Interviewer: The binder covers a patch of strands and adjoining loops, with a mix of aromatic and acidic side chains, on a bacterial putative restriction endonuclease domain-containing protein.

The target sequence is: MSTPPKTFITPEQYLEHERKAEYKSEYYHGEVFAMSGVSRKHDLIAAQLHLLVGQHLRGKKCRWHTADMRVLVAPSGLYTYPDLSATCEEPQYADAHVDTLINPTLIVEITSPS

The starting antibody Fv is: VH: QVQLQQSDAELVKPGASVKISCKASGYTFTNYLIHWAKQKPEQGLEWIGYIQPKEGITKYNEKFKGKATLTADKSSSTAYMQLNSLTSEDSAVYFCKRGALIHWGQGTTLTVSS VL: DIQMTQSPASLSVSVGETVTITCRASENSRNQLAWYQQKQGKSPQLLVYAKDHLMDGVPSRFSGSGSGTQYSLKINSLQSEDFGSYYCQHRSRRGTTFGGGTRLEIK

Backbone model:
């Protein structure tokens, strides 16, 4: 009756499970949260967002990603899937899976009143 | 060792306000959300909301908007919940919980009685 | 807000029996369904997160399952320390909802 059980989902555990998960989730300091589904209005706004940002960044040393790219939002420790993320430096990733961007220059989230 | 020490039981009159405290120790207070929950014996657990202590960001259950106000004091590593316009329906045990999984406060019993 | 309907509300069983507790969500929980155990006079303790991920130190006789709007917690071969109340929980950025709870009592 000596050692209390481990109480903390680590980022490594989250990533391991997230790579196998049916649905995207967010992670913040030991907690995992459901992400909302995407409405038609949200999807249309996202498409316009990517068009406009892509036009602005075209020809620059930048890469940008859709909501399928997982991002670590430092220094907060949040893992999430922004509607758009971009980096204008050499991309850095959390590990050898190359599926979690850790040095974004730009993050955009489309929000809803509800 | 992670601990969440809540303030003592309160006996208050209808219409008053009360402020329940949750003092955190054994970890970096600003790194984790603090959740609050209400429990009445016959009604189980209800989530009230959370606060992100680093920046003061809050999220509330709609049922508790206007009833509860969550704050945090980084210098004392203490989260607070103020309950306003108390009625007998607010009589319950209130818990704080760190965002990482099993660390709950011991609970604070609130009794609202004329 | 997503609503969680938990059943049964209470259950009388003997040590060694197998129990299943269910939780129905009013909309797709997207597998972010947790299970808590609460002993009388104690704070709740997390057993399962993300529908089927056991917390470290939780006995393997506990298992979670489900998808969409239907989720279950199964306890195989009940032990005396398993009696108490159980709650499901949905977690999202928009908020958190608990089920109504299940009291698990010794027969």
């Amino acid at each position: 009756m000596s050692t209390p059980p481990k109480t903390f989902i680590t980022p490594e555990q989250y990533l391991e499970h997230e790579r196998k998960a049916e649905y995207k989730s967010e992670y913040y300091h030991g907690e995992v949260f459901a992400m909302s589904g995407v409405s038609r209005k949200h999807d249309l706004i996202a498409a316009q967002l990517h068009l406009l940002v892509g036009q602005h960044l075209r020809g620059k040393k930048c890469r940008w990603h859709t909501a399928d790219m997982r991002v670590l939002v430092a220094p907060s420790g949040l893992y999430t899937y922004p509607d758009l993320s971009a980096t204008c430096e050499e991309p850095q990733y959390a590990d050898a899976h190359v599926d979690t961007l850790i040095n974004p220059t730009l993050i955009v989230e489309i929000t809803s009143p509800s | 060792q992670v601990q969440l020490q809540q303030s003592d039981a309160e006996l208050v009159k209808p219409g008053a306000s009360v402020k329940i405290s949750c003092k955190a120790s054994g970890y970096t207070f600003t790194n984790y959300l603090i959740h609050w929950a209400k429990q009445k014996p016959e009604q189980g657990l209800e989530w009230i909301g959370y606060i992100q202590p680093k920046e003061g960001i809050t999220k509330y259950n709609e049922k508790f908007k206007g009833k509860a106000t969550l704050t945090a004091d980084k210098s004392s590593s203490t989260a607070y919940m103020q309950l306003n316009s108390l009625t007998s329906e607010d009589s319950a045990v209130y818990f704080c919980k760190r965002g990482a999984l099993i660390h709950w406060g011991q609970g604070t019993t609130l009794t609202v009685s004329s | 807000d997503i609503q969680m309907t938990q059943s049964p509300a209470s259950l009388s069983v003997s040590v060694g029996e197998t129990v299943t507790i269910t939780c129905r969500a009013s909309e797709n929980s997207r597998n972010q369904l947790a299970w808590y155990q609460q002993k009388q006079g104690k704070s709740p303790q997390l057993l399962v997160y993300a529908k089927d991920h056991l917390m470290d130190g939780v006995p393997s006789r506990f298992s979670g399952s489900g998808s969409g709007t239907q989720y279950s917690l199964k306890i195989n071969s009940l032990q005396s320390e398993d009696f108490g109340s159980y709650y499901c929980q949905h977690r999202s950025r928009r908020g958190t909802t608990f089920g109504g709870g299940t009291r698990l009592e010794i027969k």

How should we read the candidates?

Designer: Structures and outcomes alike come from computation, and no affinity is measured. Each candidate adds swaps to the template, the best design so far, and is compared with it. Binder residues carry VH or VL, and unprefixed residues belong to the target. Numbering runs sequentially along each chain, without an antibody scheme.

Interviewer: What happens with VH L33->Y + VH K54->Y + VL H53->N?

Designer: VH L33 in CDR-H1 rests against Y28, VH K54 in CDR-H2 has no steady partner, and VL H53 in CDR-L2 hydrogen-bonds to H17. The candidate comes out behind in the prediction. It has no reliable placement on the target, so contacts cannot explain the loss.

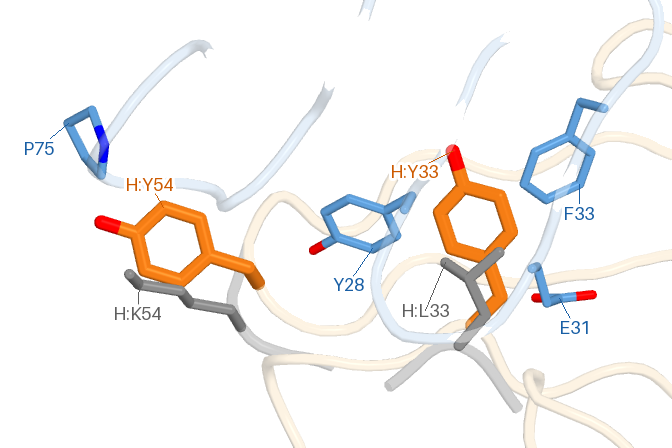
VH L33->Y + VH K54->Y near Y28, E31, F33 and P75, with old side chains gray, new ones orange and target residues blue. The close-ups each come from a single predicted structure, whose polar contacts are dashed; the text goes by what most predictions agree on, which may be fewer bonds.

Interviewer: And VH I102->Q + VL Y49->A + VL S92->T?

Designer: VH I102 in CDR-H3 touches T7, framework residue VL Y49 makes no lasting contact, and VL S92 in CDR-L3 meets A34. The combination is predicted to be advantageous and becomes the template. VL T92 stays on A34, while neither other new residue engages the target. VH Y32 shifts from F8 to I9, and VH Y50 reaches Y28. The binder may settle differently, but no single swap can take the credit.

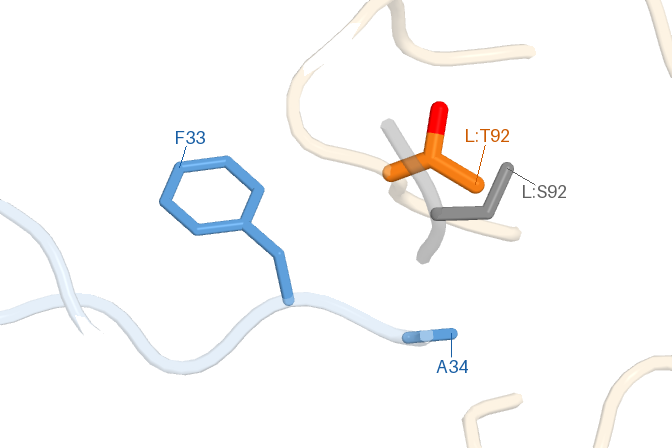
VL S92->T beside target F33 and A34.

Interviewer: What about VH Q52->S alone?

Designer: In this template, the CDR-H2 glutamine lies against H29 and hydrogen-bonds to it. The serine version is more likely to bind, by the model, and is carried forward. Serine keeps the bond, and VH E55 gains hydrogen bonds to Y28 and H29. A shorter side chain plausibly lets that neighboring glutamate approach.

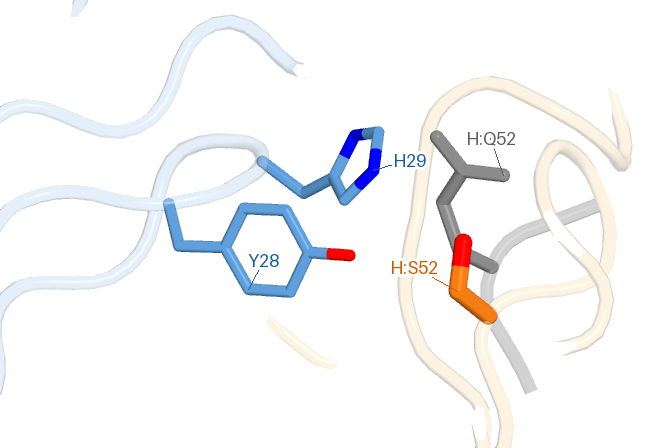
VH Q52->S with target Y28 and H29.

Interviewer: How does VL R91->K + VL G95->M fare?

Designer: Both sit in CDR-L3. VL R91 forms a salt bridge with E31 and a backbone-to-backbone hydrogen bond with A34, while VL G95 has no regular partner. The pair comes out ahead in the prediction and joins the template. Lysine preserves those interactions and adds packing against F33, and methionine finds no stable contact. VH N31 gains a backbone hydrogen bond to H29, and VH E55 reaches S76. Lysine may fit better while keeping the charge, though its effect is not isolated.

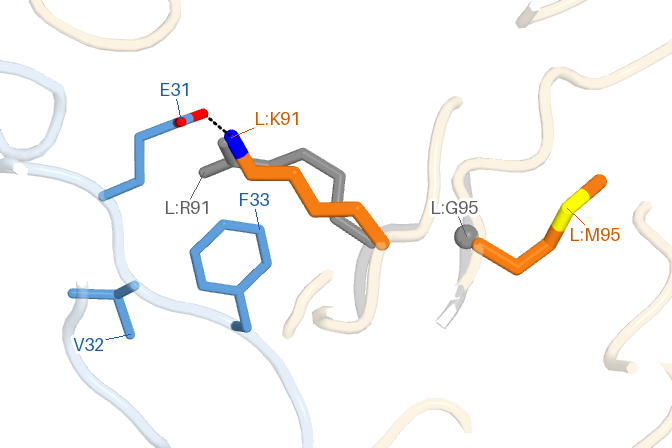
VL R91->K + VL G95->M with target E31, V32 and F33.

Interviewer: What follows from VH E55->D + VL R30->E + VL A49->Y?

Designer: VH E55 bonds to Y28 and H29 and touches S76. VL R30 in CDR-L1 lies against Y23 and bonds to the M35 backbone, while VL A49 is unengaged. The swaps are predicted to be severely damaging. Aspartate loses the VH E55 contacts, probably for lack of reach, and VL E30 keeps Y23 but loses M35. The restored tyrosine grazes K6, and a new salt bridge from VL D56 to K6 evidently does not compensate.

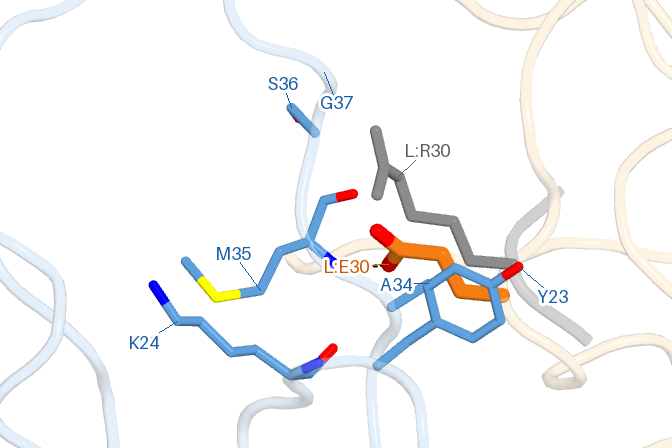
VL R30->E among target Y23, M35, S36 and G37.

Interviewer: Suppose the swaps are VL R30->E + VL R93->N.

Designer: VL R30 holds Y23 and M35. VL R93 in CDR-L3 stretches across Y28, F33 and L78 and forms a salt bridge with E26. By the model, this candidate is far less likely to bind. No dependable pose emerges, though removing positive charges facing an acidic patch is a plausible cause.

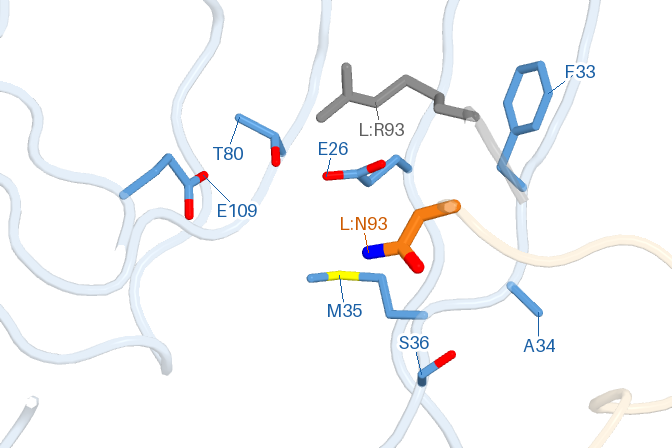
VL R93->N near target E26, F33, T80 and E109.

Interviewer: And VH L33->Y + VL A49->V + VL R93->K?

Designer: VH L33 now sits against Y28 and H29, VL A49 has no partner, and VL R93 covers E26 and the nearby hydrophobic residues. This set falls far behind in the prediction, with no trustworthy pose to inspect. Keeping the positive charge is not enough here. Tyrosine may be too bulky, or lysine may lack the reach and flat end of arginine.

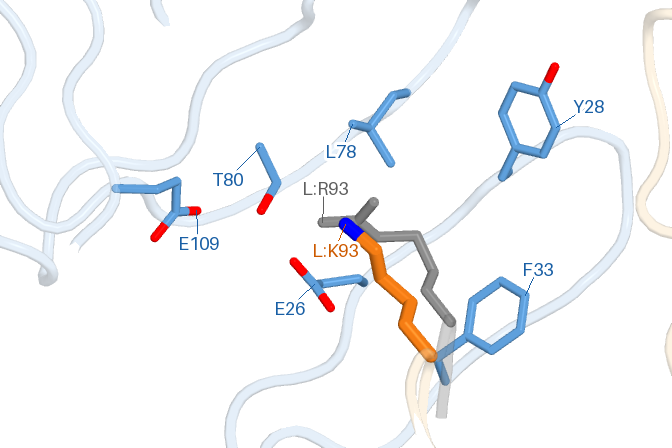
VL R93->K with target E26, Y28, F33 and L78.

Interviewer: What does VH K54->Y + VL R30->E do?

Designer: VH K54 now leans on H29, and VL R30 contacts Y23 and M35. The pair is predicted to be strongly damaging. Packing on H29 and Y23 survives, and VH Y50 gains Y28. However, the M35 bond disappears, as do the VH N31 bond to H29 and the VL T92 contact with A34. Charged glutamate cannot donate a hydrogen bond as arginine does, which may matter.

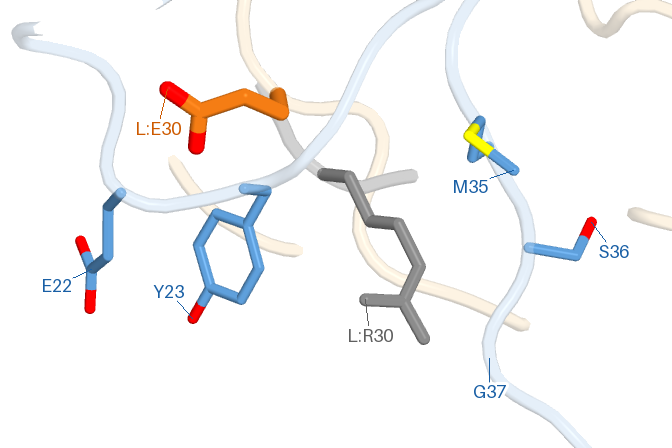
VL R30->E beside target E22, Y23 and M35.

Interviewer: And VH K54->Y by itself?

Designer: It replaces the same lysine against H29 and comes out about level in the prediction, so the template stays. Tyrosine still meets H29, and again VH Y50 gains Y28 while VH N31 loses its bond. That points to VL R30->E as the harmful swap in the previous pair, perhaps through the missing M35 bond and repulsion from nearby E22.

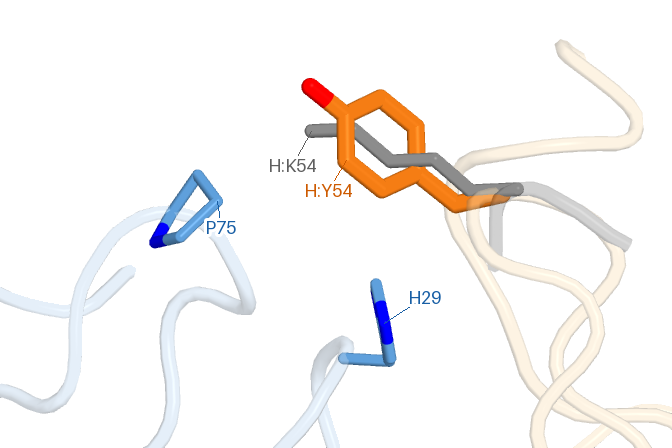
VH K54->Y with target H29 and P75.

Interviewer: How about VH N31->D + VL H53->L + VL H90->Y?

Designer: VH N31 in CDR-H1 bonds through its backbone to H29, VL H53 now touches K6, and VL H90 in CDR-L3 skims A34. The result is less likely to bind, by the model. Aspartate retains the backbone bond and tyrosine presses on A34, but leucine leaves K6. VL N28 also loses its hydrogen bond to Y23, and VH E55 leaves S76. These scattered losses may outweigh the added packing.

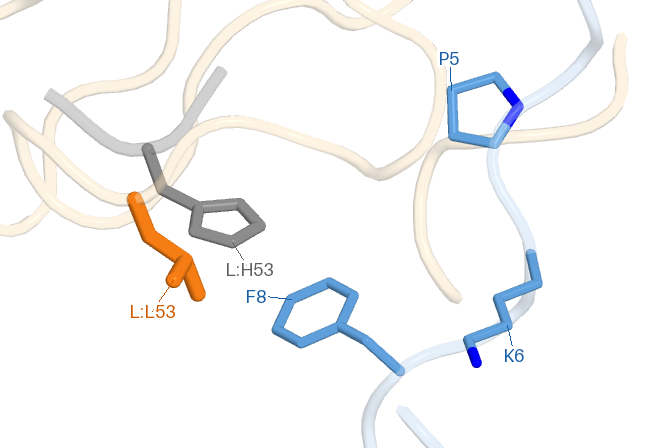
VL H53->L near target P5, K6 and F8.

Interviewer: Where does VH Y50->Q + VH S52->N + VH A100->V land?

Designer: VH Y50 in CDR-H2 brushes Y28, VH S52 bonds to H29, and VH A100 in CDR-H3 sits against G30. The candidate lands far behind in the prediction. Glutamine makes no steady contact, asparagine bonds to Y28 instead, and valine meets F8. VH K54 leaves H29, and VH E55 loses its bonds to Y28 and H29. That fits the idea that the small VH S52 makes room for its neighbors, although the other swaps may contribute.

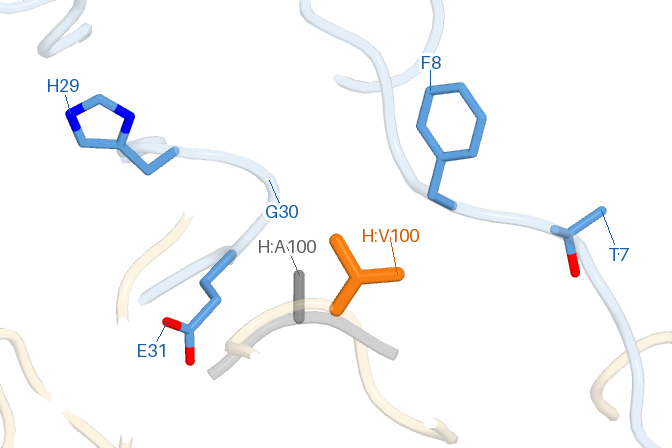
VH A100->V among target T7, F8, G30 and E31.

Interviewer: What comes of VH L33->F + VH E55->D + VL N28->R?

Designer: VH L33 and VH E55 both engage Y28 and H29, while VL N28 in CDR-L1 touches and hydrogen-bonds to Y23. The model makes this candidate much less likely to bind and cannot place it with confidence. Disturbing both areas together may be too much, but there are no contacts to confirm it.

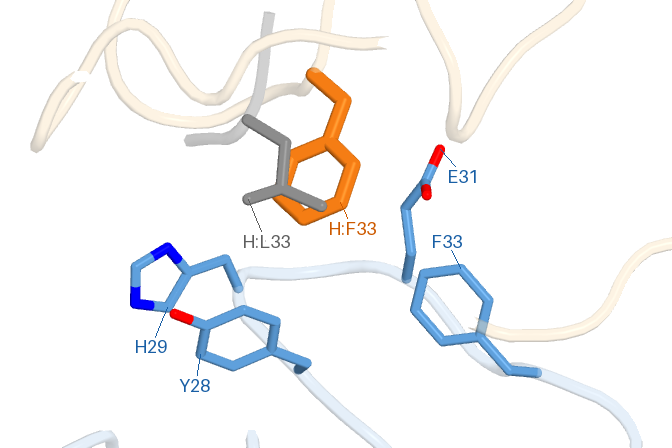
VH L33->F beside target Y28, H29, E31 and F33.

Interviewer: And VH Y32->L + VH G99->S + VL R93->I?

Designer: VH Y32 in CDR-H1 grazes F8 and H29, VH G99 in CDR-H3 grazes E31, and VL R93 spans E26, Y28, F33 and L78. These swaps are predicted to be damaging. Leucine only brushes H29 and G30. Serine bonds to the H29 backbone and, along with VL K91, packs against E31. Isoleucine keeps Y28 and F33 but gives up L78 and the E26 salt bridge, suggesting that hydrophobic contact alone does not replace arginine.

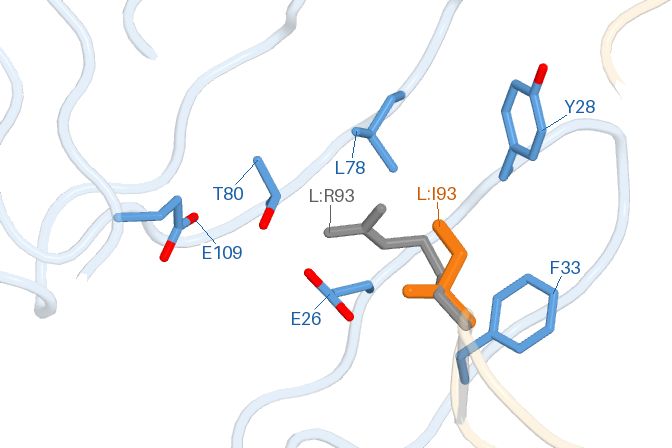
VL R93->I with target E26, Y28, F33 and L78.

Interviewer: What about VH L33->I + VH A100->G?

Designer: The leucine lies against Y28 and H29, the alanine against G30. This pair comes out behind in the prediction. Isoleucine keeps the same partners, but glycine only skims G30 and E31, and VH N31 loses its H29 bond. In exchange, VH Y32 meets G30, VH S52 bonds to Y28 and VL K91 packs against E31. The lost methyl or altered branching could impair the fit, but the contacts give no clear answer.

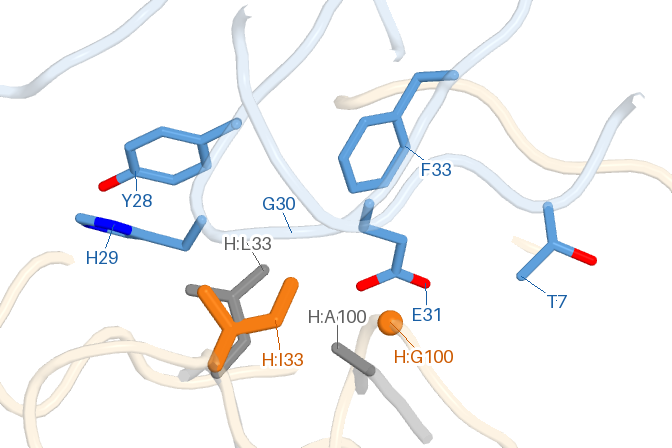
VH L33->I + VH A100->G near target Y28, H29, G30 and E31.

Interviewer: How does VH T30->A + VH N31->E + VH A100->D compare?

Designer: VH T30 in CDR-H1 lightly touches H29, VH N31 bonds to it, and VH A100 meets G30. The set is predicted to be tolerated, with no clear gain, and the template is unchanged. Alanine lets go of H29, aspartate rests on T7, and VH E55 adds packing against Y28. VH E31 keeps the H29 bond, presumably because a backbone bond depends little on the side chain.

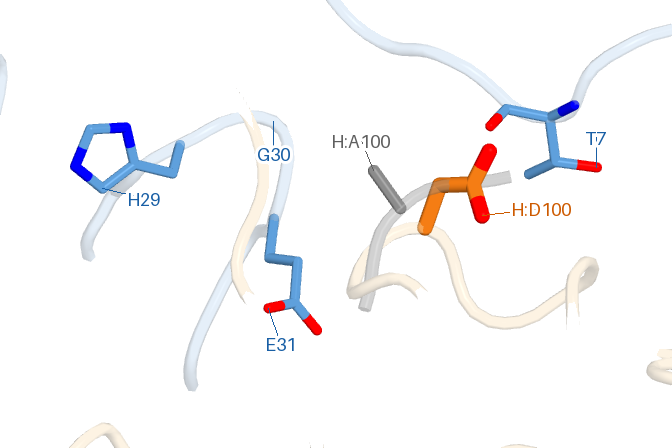
VH A100->D with target T7, H29, G30 and E31.

Interviewer: Consider VH E55->Y + VH G99->P + VL K91->N.

Designer: VH E55 bonds to Y28 and H29, VH G99 just reaches E31, and VL K91 pairs with E31 while contacting F33 and A34. Binding becomes far less likely, by the model. Tyrosine lies against H29, P75 and S76 and bonds to the P75 backbone, and proline meets G30 and E31. Asparagine bonds to E31 and the V32 backbone and keeps the A34 bond. Yet the salt bridge and F33 packing go, as do the bonds made by VH E55 and VH N31. The new contacts seem poor substitutes for the charged ones, and proline may also strain its loop.

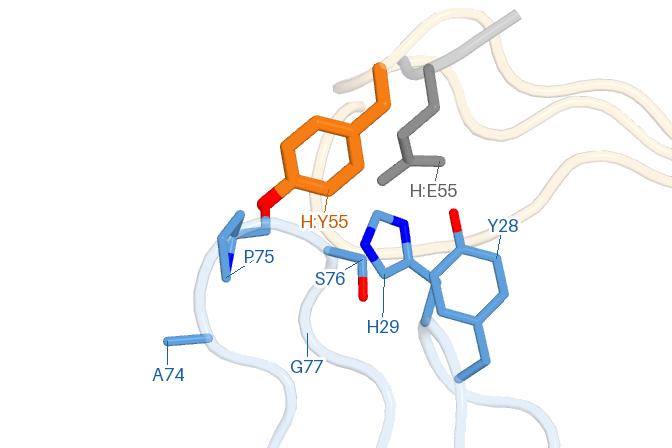
VH E55->Y among target Y28, H29, P75 and S76.

Interviewer: And VH K54->M + VL H53->F + VL D56->W?

Designer: VH K54 touches H29, VL H53 touches K6, and VL D56 in CDR-L2 has no steady partner. The prediction puts this candidate behind. Methionine keeps H29 and tryptophan finds P4, but phenylalanine loses K6. That echoes VL H53->L and suggests a preference for the polar histidine, though neither swap appears alone.

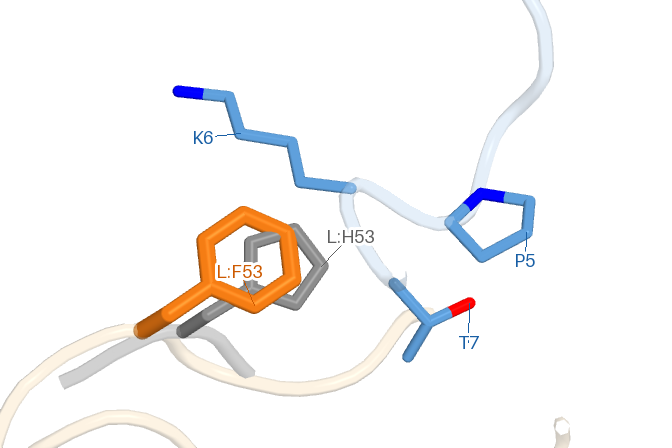
VL H53->F near target P5, K6 and T7.

Interviewer: Which design is best overall?

Designer: The template carrying VH Q52->S + VH I102->Q + VL Y49->A + VL R91->K + VL S92->T + VL G95->M. By the model, it is far more likely to bind than the start, with moderate confidence in its interface.

Its sequence is: VH: QVQLQQSDAELVKPGASVKISCKASGYTFTNYLIHWAKQKPEQGLEWIGYISPKEGITKYNEKFKGKATLTADKSSSTAYMQLNSLTSEDSAVYFCKRGALQHWGQGTTLTVSS VL: DIQMTQSPASLSVSVGETVTITCRASENSRNQLAWYQQKQGKSPQLLVAAKDHLMDGVPSRFSGSGSGTQYSLKINSLQSEDFGSYYCQHKTRRMTTFGGGTRLEIK

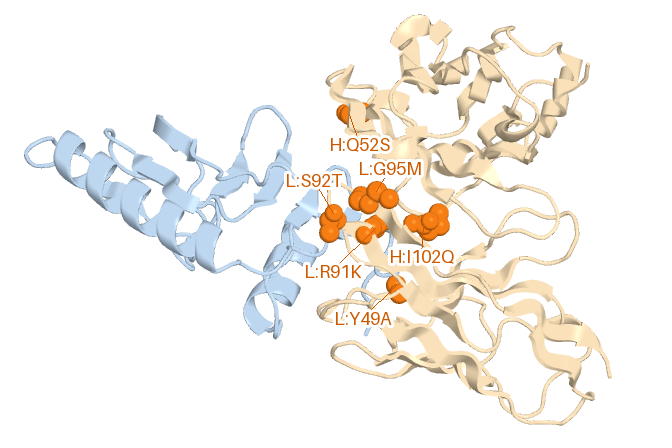
The whole final complex, with the target pale blue, the binder pale orange and side chains that differ from the start as orange spheres.

Interviewer: What does this target want from a binder?

Designer: On VL, the predictions favor long, positive side chains that both pack and make polar contacts. VL R30 serves Y23 and the M35 backbone, VL K91 serves E31 and F33, and VL R93 pairs with E26 while covering Y28, F33 and L78. Polar VL N28 and VL N31 support these around Y23, with VL Q32 and VL T92 against A34.

On VH, they favor a close fit around Y28 and H29: aliphatic VH L33, small polar VH S52, and VH E55 with its full reach for hydrogen bonding. VH H35 adds a bond to E31. There is some freedom, since VH K54 accepts tyrosine, and VH T30->A + VH N31->E + VH A100->D is tolerated as a set.

The clearest thing to avoid is glutamate in place of VL R30. The predictions also lean against enlarging VH S52, removing the charge of VL K91, or replacing VH L33, VH E55, VL H53 or VL R93, although those warnings rest on combined swaps. Overall, they favor preserving the matched charges and hydrogen bonds over trading them for extra packing.